Engineer: This site on the ribonuclease P protein component from Bacteroidota mixes exposed hydrophobic side chains with lysines and arginine. How does a nanobody cover the greasy parts while accommodating the charges?

The target is: MATFRKHEILRGKRSVSRLFENGKTVSRHPLKLVWVSCDGQGHLSPARVLISVPRKTFRKAHDRNLIKRRIREAYRQLKTSFYEELEKHTLCIDIGLIYTGKEIATYHEISQQIDKLLAMVVRHAEKGT

The starting nanobody, numbered sequentially like the target, is: EVQLVESGGGLVQAGGSLRLSCAASGFTVRLNDMTWYRQAPGKEREWVAAIYTDGGTDYADSVKGRFTISRDNSKNTVYLQMNSLKPEDTAVYYCNVRIMKSIDDIDDYWGQGTQVTVSS

Computed backbone of the complex, before any changes:
């Protein structure tokens, strides 16, 4: 159904640094979302995403990869509606989805909270214009 | 130095109530998401409740409707009001704050915990 292509992924030292240094945050356990506006020049999507699962919290790579897969799949399912809202308001943003829980949350818990966080970001980004 | 000190635990009969407190120092409670976790003997630590900087709250399904997280910013303190307690709520309760140093580097701070024992 949904795809997840390379141009939708936030990467590069400068872009990641800008996200952390200038980004605003919203949280809903077990996730934190960091976001910053971009100019959209040459971008093929209205948002680019970075997914982070801290090594300090989850020492086993298998656990980190499981959480990353759940976050990535949830975002893949939710992003079409999110992109539509961003485009409707002529918004371009870079985001970071950061796992802040100590437990491995279920897909449904993760999906529910990503849905809330994405809606919150659209509202905040729209207000800042 | 970040410190979290839990208090208010004890022994209570099933159906009873307790109010836990978490006194914070070294950071401002109003500016940080705050969480409660608990750990029963032989089990992994489980998330219980969160209060966010915007005042929103979330609860684990097992405590929803019975527990209420709140804060008093003037006292730099977070509370967990626990009503209709069940023997399954028996655990050490921990207050937690996570402070982000970078996108992928988060420092985790815990209190020493306070024991809650619910007898049937």
């Amino acid at each position: 159904m949904a795809t997840f292509r390379k141009h939708e992924i936030l990467r590069g030292k400068r872009s990641v640094s800008r996200l952390f240094e200038n980004g605003k945050t919203v949280s809903r356990h077990p996730l934190k979302l960091v976001w910053v506006s971009c100019d959209g020049q040459g971008h093929l999507s209205p948002a680019r995403v970075l997914i982070s699962v801290p090594r300090k919290t989850f020492r086993k790579a298998h656990d980190r990869n499981l959480i990353k897969r759940r976050i990535r799949e949830a975002y893949r399912q939710l992003k079409t509606s999110f992109y539509e809202e961003l485009e409707k308001h002529t918004l371009c943003i870079d985001i970071g989805l950061i796992y802040t829980g100590k437990e491995i949350a279920t897909y449904h818990e993760i999906s529910q909270q990503i849905d809330k966080l994405l809606a919150m970001v659209v509202r905040h980004a729209e207000k800042g214009t | 130095e970040v410190q979290l000190v839990e208090s208010g635990g004890g022994l209570v009969q099933a159906g009873g109530s307790l109010r836990l407190s978490c006194a914070a120092s070294g950071f401002t409670v109003r500016l940080n998401d705050m969480t409660w976790y608990r750990q029963a003997p032989g089990k992994e630590r489980e998330w219980v409740a969160a209060i966010y900087t915007d005042g929103g709250t979330d609860y684990a399904d097992s405590v929803k409707g019975r527990f209420t997280i709140s804060r008093d910013n003037s006292k730099n303190t977070v509370y967990l009001q626990m009503n209709s307690l069940k023997p399954e709520d028996t655990a050490v309760y921990y207050c937690n704050v996570r402070i982000m140093k970078s996108i992928d580097d988060i420092d985790d701070y815990w209190g020493q915990g306070t024991q809650v024992t619910v007898s049937s």

Analyst: We can compare changes against the template, the best design so far. Every structure and outcome here comes from computation, with no laboratory measurement behind it.

Engineer: The first trial is p.Gly56Phe in CDR2, where the glycine grazes the target's Arg28. What happens?

Analyst: Predicted affinity is essentially unchanged, so the starting design remains the template. The ring lies against Arg28, apparently adding little.

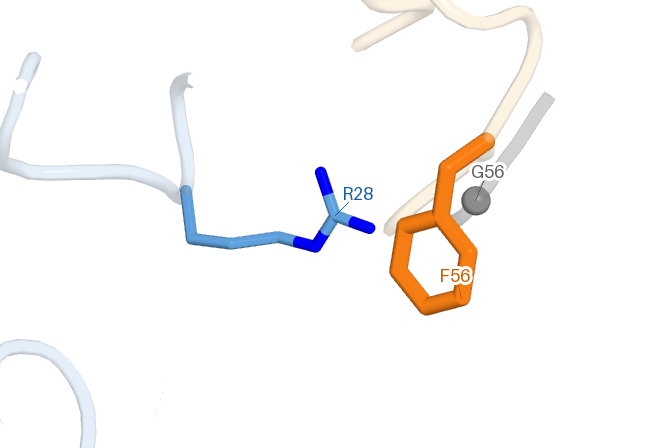
The p.Gly56Phe change beside target Arg28, with the old side chain gray, the new one orange and target residues blue. In every panel, a dashed line is a polar contact in that particular model; the description keeps to bonds found in a majority of the models.

Engineer: And p.Asp33Leu in CDR1? The aspartate hydrogen-bonds to target Ser27 and forms a salt bridge with target Lys32.

Analyst: Predicted affinity decreases sharply, and Asp33 stays. The variant cannot be placed reliably, so its contacts are unknown. Leucine can make neither polar interaction, which probably explains the loss.

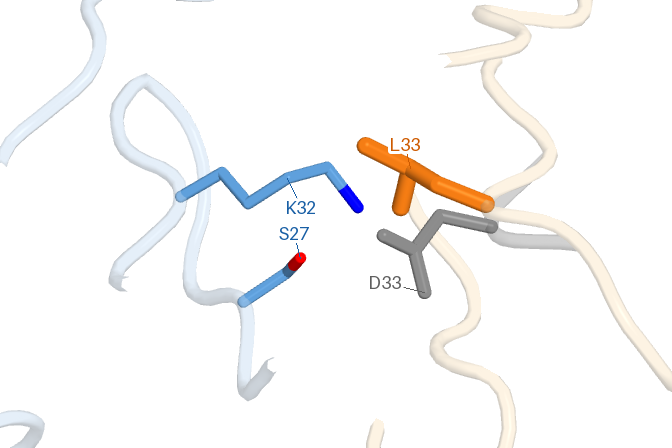
The p.Asp33Leu variant laid onto the earlier design's pose, with target Ser27 and Lys32.

Engineer: In CDR3, Ser102 rests against the target's Phe20. What does p.Ser102Gly do?

Analyst: Predicted affinity holds steady, and the template keeps serine. Glycine only brushes Phe20, and binder Arg98 loses its hydrogen bond to target Thr57. Neither contact seems critical.

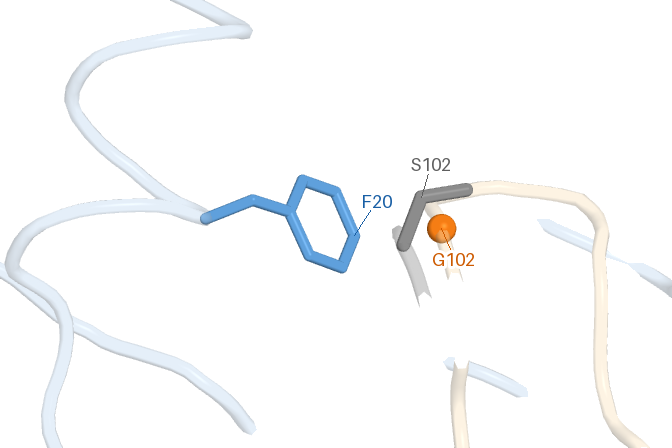
The p.Ser102Gly change near target Phe20.

Engineer: Asp108, also in CDR3, lies against target Lys102 and pairs with its charge. What about p.Asp108Glu?

Analyst: There is no real shift in predicted affinity, so Asp108 remains. Glutamate preserves both interactions, suggesting either acid can reach the flexible lysine. Binder Arg98 again lets go of target Thr57.

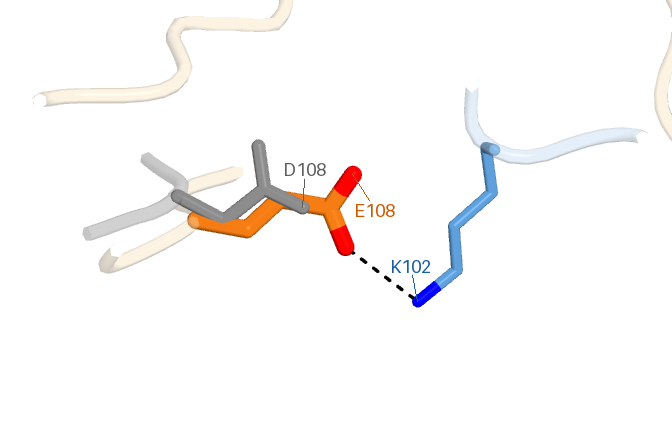
The p.Asp108Glu change beside target Lys102.

Engineer: How does p.Ile106Met fare? That CDR3 isoleucine touches the target's Pro54.

Analyst: Predicted affinity increases, and Met106 enters the template. It contacts target Lys32, Ile98 and Thr100 instead, perhaps because an unbranched chain reaches further. Binder Ile103 also gains contact with target Val16, while binder Asp108 sits less snugly against target Lys102.

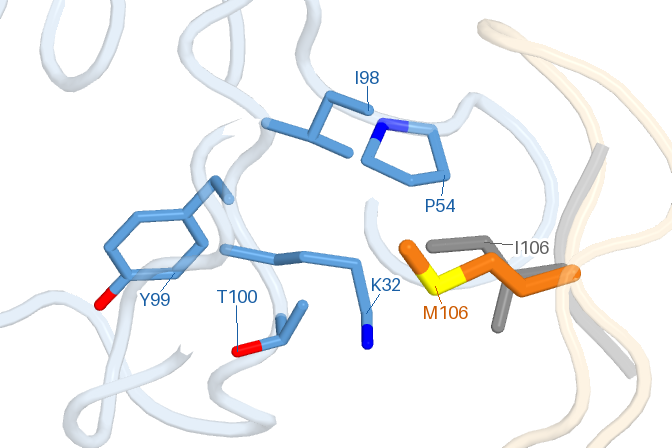
The p.Ile106Met change among target Lys32, Pro54, Ile98, Tyr99 and Thr100.

Engineer: Next comes p.Arg98Asp in CDR3. The arginine hydrogen-bonds to target Thr57 and the backbone of target Thr100, rests on Thr100, and sits near the positive target Lys102.

Analyst: This brings a large increase in predicted affinity, and Asp98 is carried forward. It gives up those contacts for a salt bridge with Lys102, so relief of charge repulsion is a likely contributor. Binder Trp47 also gains a backbone hydrogen bond with target Glu103, and binder Ile103 reaches target Val34.

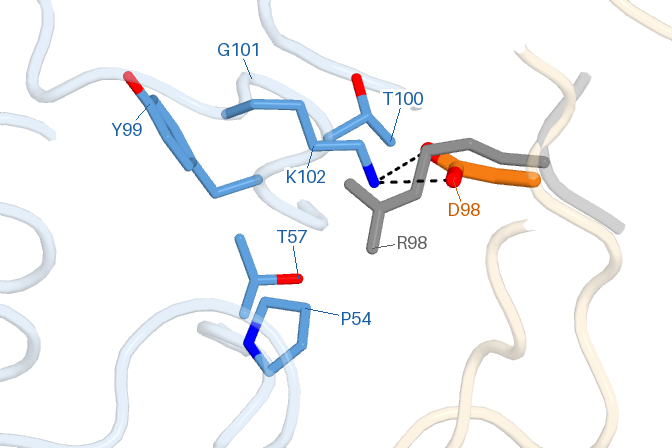
The p.Arg98Asp change among target Pro54, Thr57, Tyr99, Thr100, Gly101 and Lys102.

Engineer: What does p.Ser102Gly do on this template, where the serine only skims target Phe20?

Analyst: Predicted affinity stays level, and serine is retained. Glycine skims Phe20 too, so this side chain seems dispensable. Binder Asp58 loses its hydrogen bond to target Gln113 without evident cost.

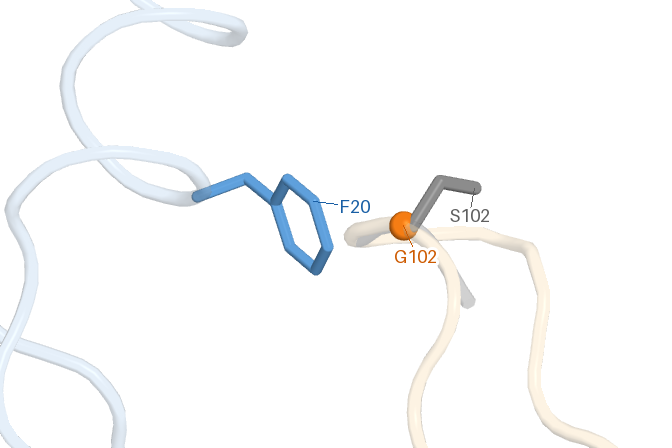
The p.Ser102Gly change beside target Phe20.

Engineer: And p.Asp108Trp, replacing the acid that touches and pairs with target Lys102?

Analyst: Predicted affinity decreases, so the aspartate stays. Tryptophan contacts target Lys56, Thr57 and Lys102 and hydrogen-bonds to Thr57, but that apparently cannot replace the salt bridge. The hydrogen bonds from binder Trp47 and Asp58 also disappear.

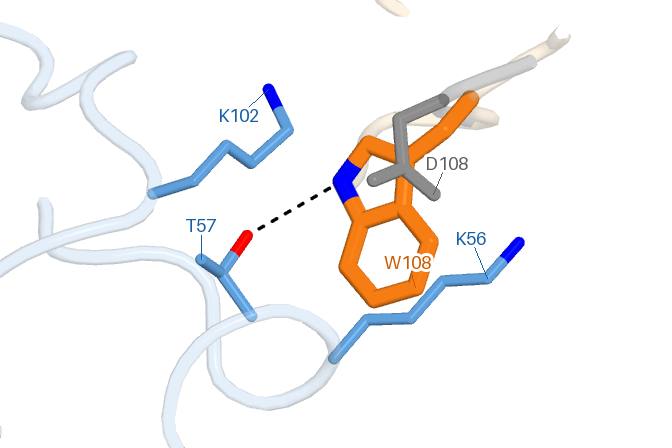
The p.Asp108Trp change with target Lys56, Thr57 and Lys102.

Engineer: Binder Gly56 still makes only glancing contact with target Arg28. What comes of p.Gly56Arg?

Analyst: Predicted affinity hardly moves, and glycine remains. The arginine hydrogen-bonds to the backbone of target Ser27 and touches target Met120, but approaches Arg28's like charge. Binder Asp58 leaves target Gln113 and replaces binder Asp54 as Arg28's partner. Gains and losses may cancel.

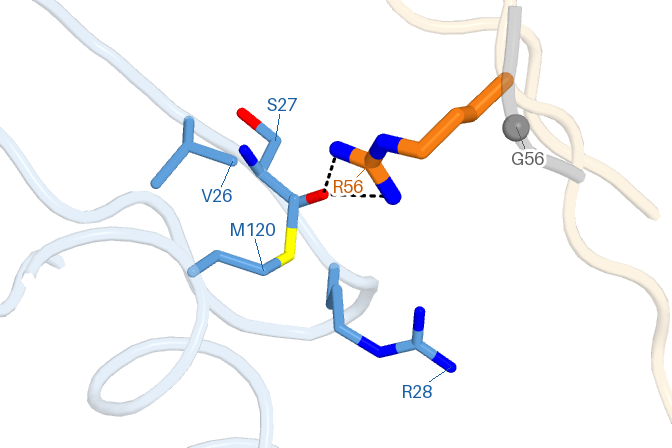
The p.Gly56Arg change with target Val26, Ser27, Arg28 and Met120.

Engineer: Binder Met106 now rests on target Thr100. What about the reversal, p.Met106Ile?

Analyst: Predicted affinity is about the same, and the template keeps methionine. Isoleucine returns to target Pro54, and binder Asp58 loses its hydrogen bond. Methionine's earlier advantage seems to depend on its surroundings, since binder position 98 has changed in between.

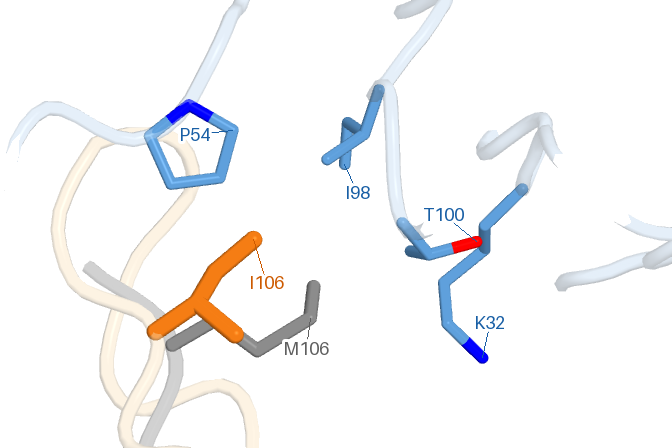
The p.Met106Ile change among target Lys32, Pro54, Ile98 and Thr100.

Engineer: What follows from p.Asp98Tyr, where the aspartate forms the salt bridge with target Lys102?

Analyst: A decrease in predicted affinity, leaving Asp98 in place. Tyrosine hydrogen-bonds to target Thr57 and lies against target Thr100, much as arginine does. That arrangement may repay the lost charge pair poorly. Binder Trp47 and Asp58 also lose their hydrogen bonds, and binder Ile103 leaves target Val34.

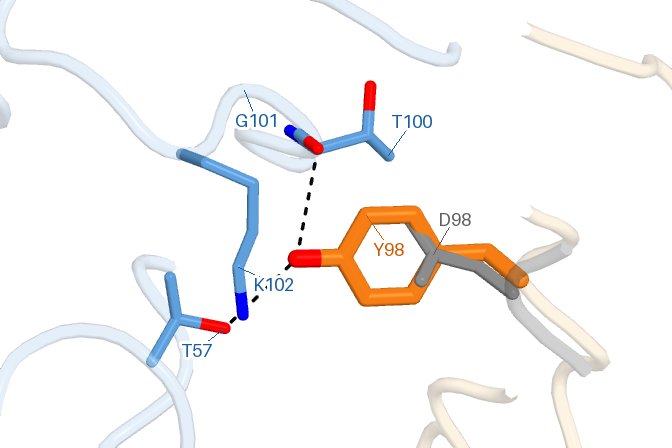
The p.Asp98Tyr change with target Thr57, Thr100, Gly101 and Lys102.

Engineer: Does p.Asp108Glu matter on this template? The aspartate still lies against target Lys102 in a salt bridge.

Analyst: Predicted affinity is effectively unchanged, so aspartate is kept. Glutamate maintains both interactions and adds a hydrogen bond to target Thr57. Charge appears to matter more than length here.

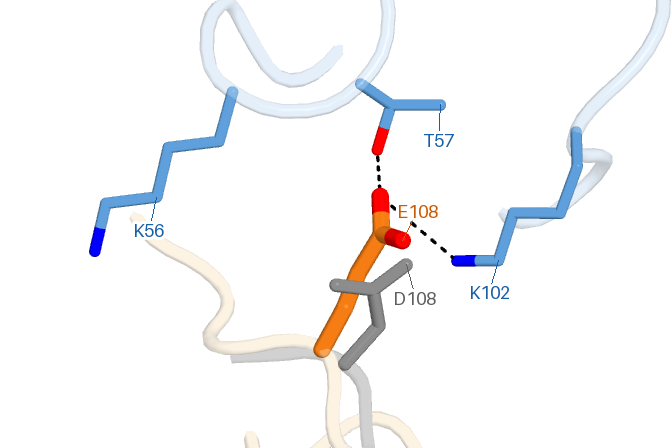
The p.Asp108Glu change with target Lys56, Thr57 and Lys102.

Engineer: Consider p.Ile103Phe in CDR3. The isoleucine nestles among target Val16, Leu19, Phe20, Val34, Leu50 and Ile98, with a backbone hydrogen bond to target Ser52.

Analyst: The two are comparable in predicted affinity, and isoleucine stays. Phenylalanine keeps all those contacts, and binder Asp104 adds a backbone hydrogen bond with target Arg55. The hydrophobic patch seems to accept either shape.

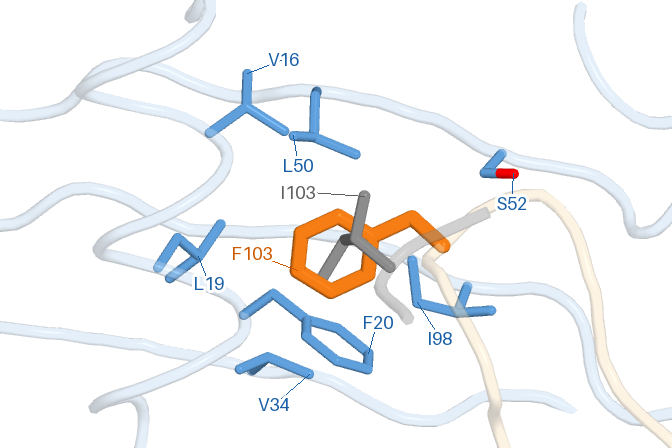
The p.Ile103Phe change among target Val16, Leu19, Phe20, Val34, Leu50, Ser52 and Ile98.

Engineer: And p.Asp98Phe, at the aspartate paired with target Lys102?

Analyst: Predicted affinity increases, and Phe98 joins the template. The ring settles against target Pro54, Ile98 and Thr100. Binder Met106 gains target Phe20, although binder Ile103 loses target Leu19 and Val34, and binder Asp58 loses its hydrogen bond. Burying nonpolar surface plausibly outweighs the salt bridge, while tyrosine's hydroxyl may steer its ring toward target Thr57 and away from this spot.

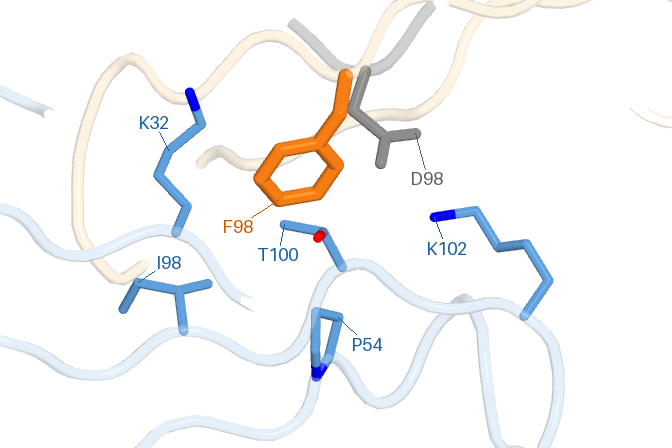
The p.Asp98Phe change among target Lys32, Pro54, Ile98, Thr100 and Lys102.

Engineer: Binder Met106 now touches target Phe20 and Ile98. What does p.Met106Phe do?

Analyst: Predicted affinity decreases, so methionine is retained. The ring moves to target Pro54, with a backbone hydrogen bond to target Lys56, which also gains a salt bridge with binder Asp105. However, binder Phe98 loses target Ile98, and binder Asp108 fits less closely against target Lys102. The two rings may compete for space.

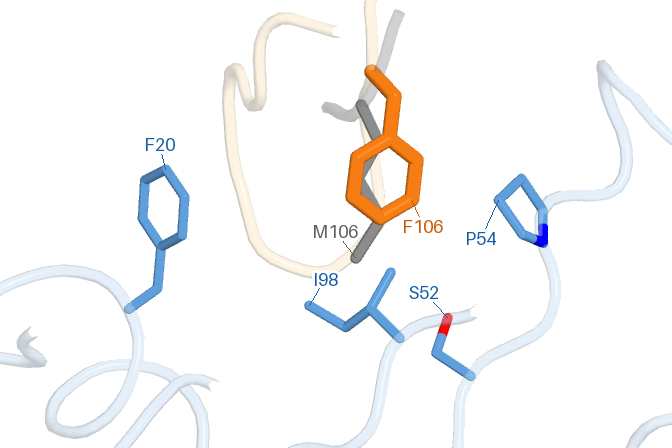
The p.Met106Phe change with target Phe20, Ser52, Pro54 and Ile98.

Engineer: Which design is best overall?

Analyst: The one carrying p.Arg98Phe and p.Ile106Met. Its predicted affinity is far above the start's, and its interface is modelled with confidence.

Its sequence is: EVQLVESGGGLVQAGGSLRLSCAASGFTVRLNDMTWYRQAPGKEREWVAAIYTDGGTDYADSVKGRFTISRDNSKNTVYLQMNSLKPEDTAVYYCNVFIMKSIDDMDDYWGQGTQVTVSS

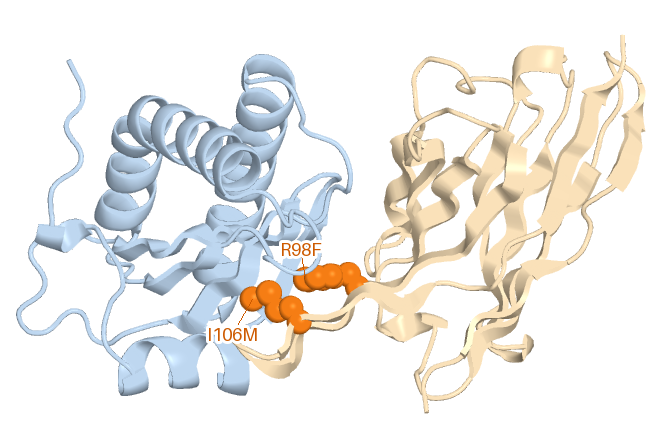
The final complex, with the target pale blue, the binder pale orange and side chains that differ from the start as orange spheres.

Engineer: So what does this target want from a binder?

Analyst: The predictions favor a hydrophobic CDR3 bordered by acids. Binder Phe98, Met100, Ile103 and Met106 together cover target Val16, Phe20, Val34, Pro54 and Ile98. In the binder, phenylalanine does best at 98, isoleucine or phenylalanine suits 103, and flexible methionine suits 106.

Around that core, they favor binder Asp33 facing target Ser27 and Lys32, and either acid at binder 108 facing target Lys102. Binder Asp54 and Asp107 pair with target Arg28 and Lys56, while binder Tyr37, Trp47, Tyr52 and Trp110 add aromatic contacts, though none of these is varied here. Binder positions 56 and 102 tolerate the changes tried without benefit.

They disfavor arginine or tyrosine at binder 98, a second ring at 106 beside Phe98, and trading the acids at 33 or 108 for hydrophobic bulk.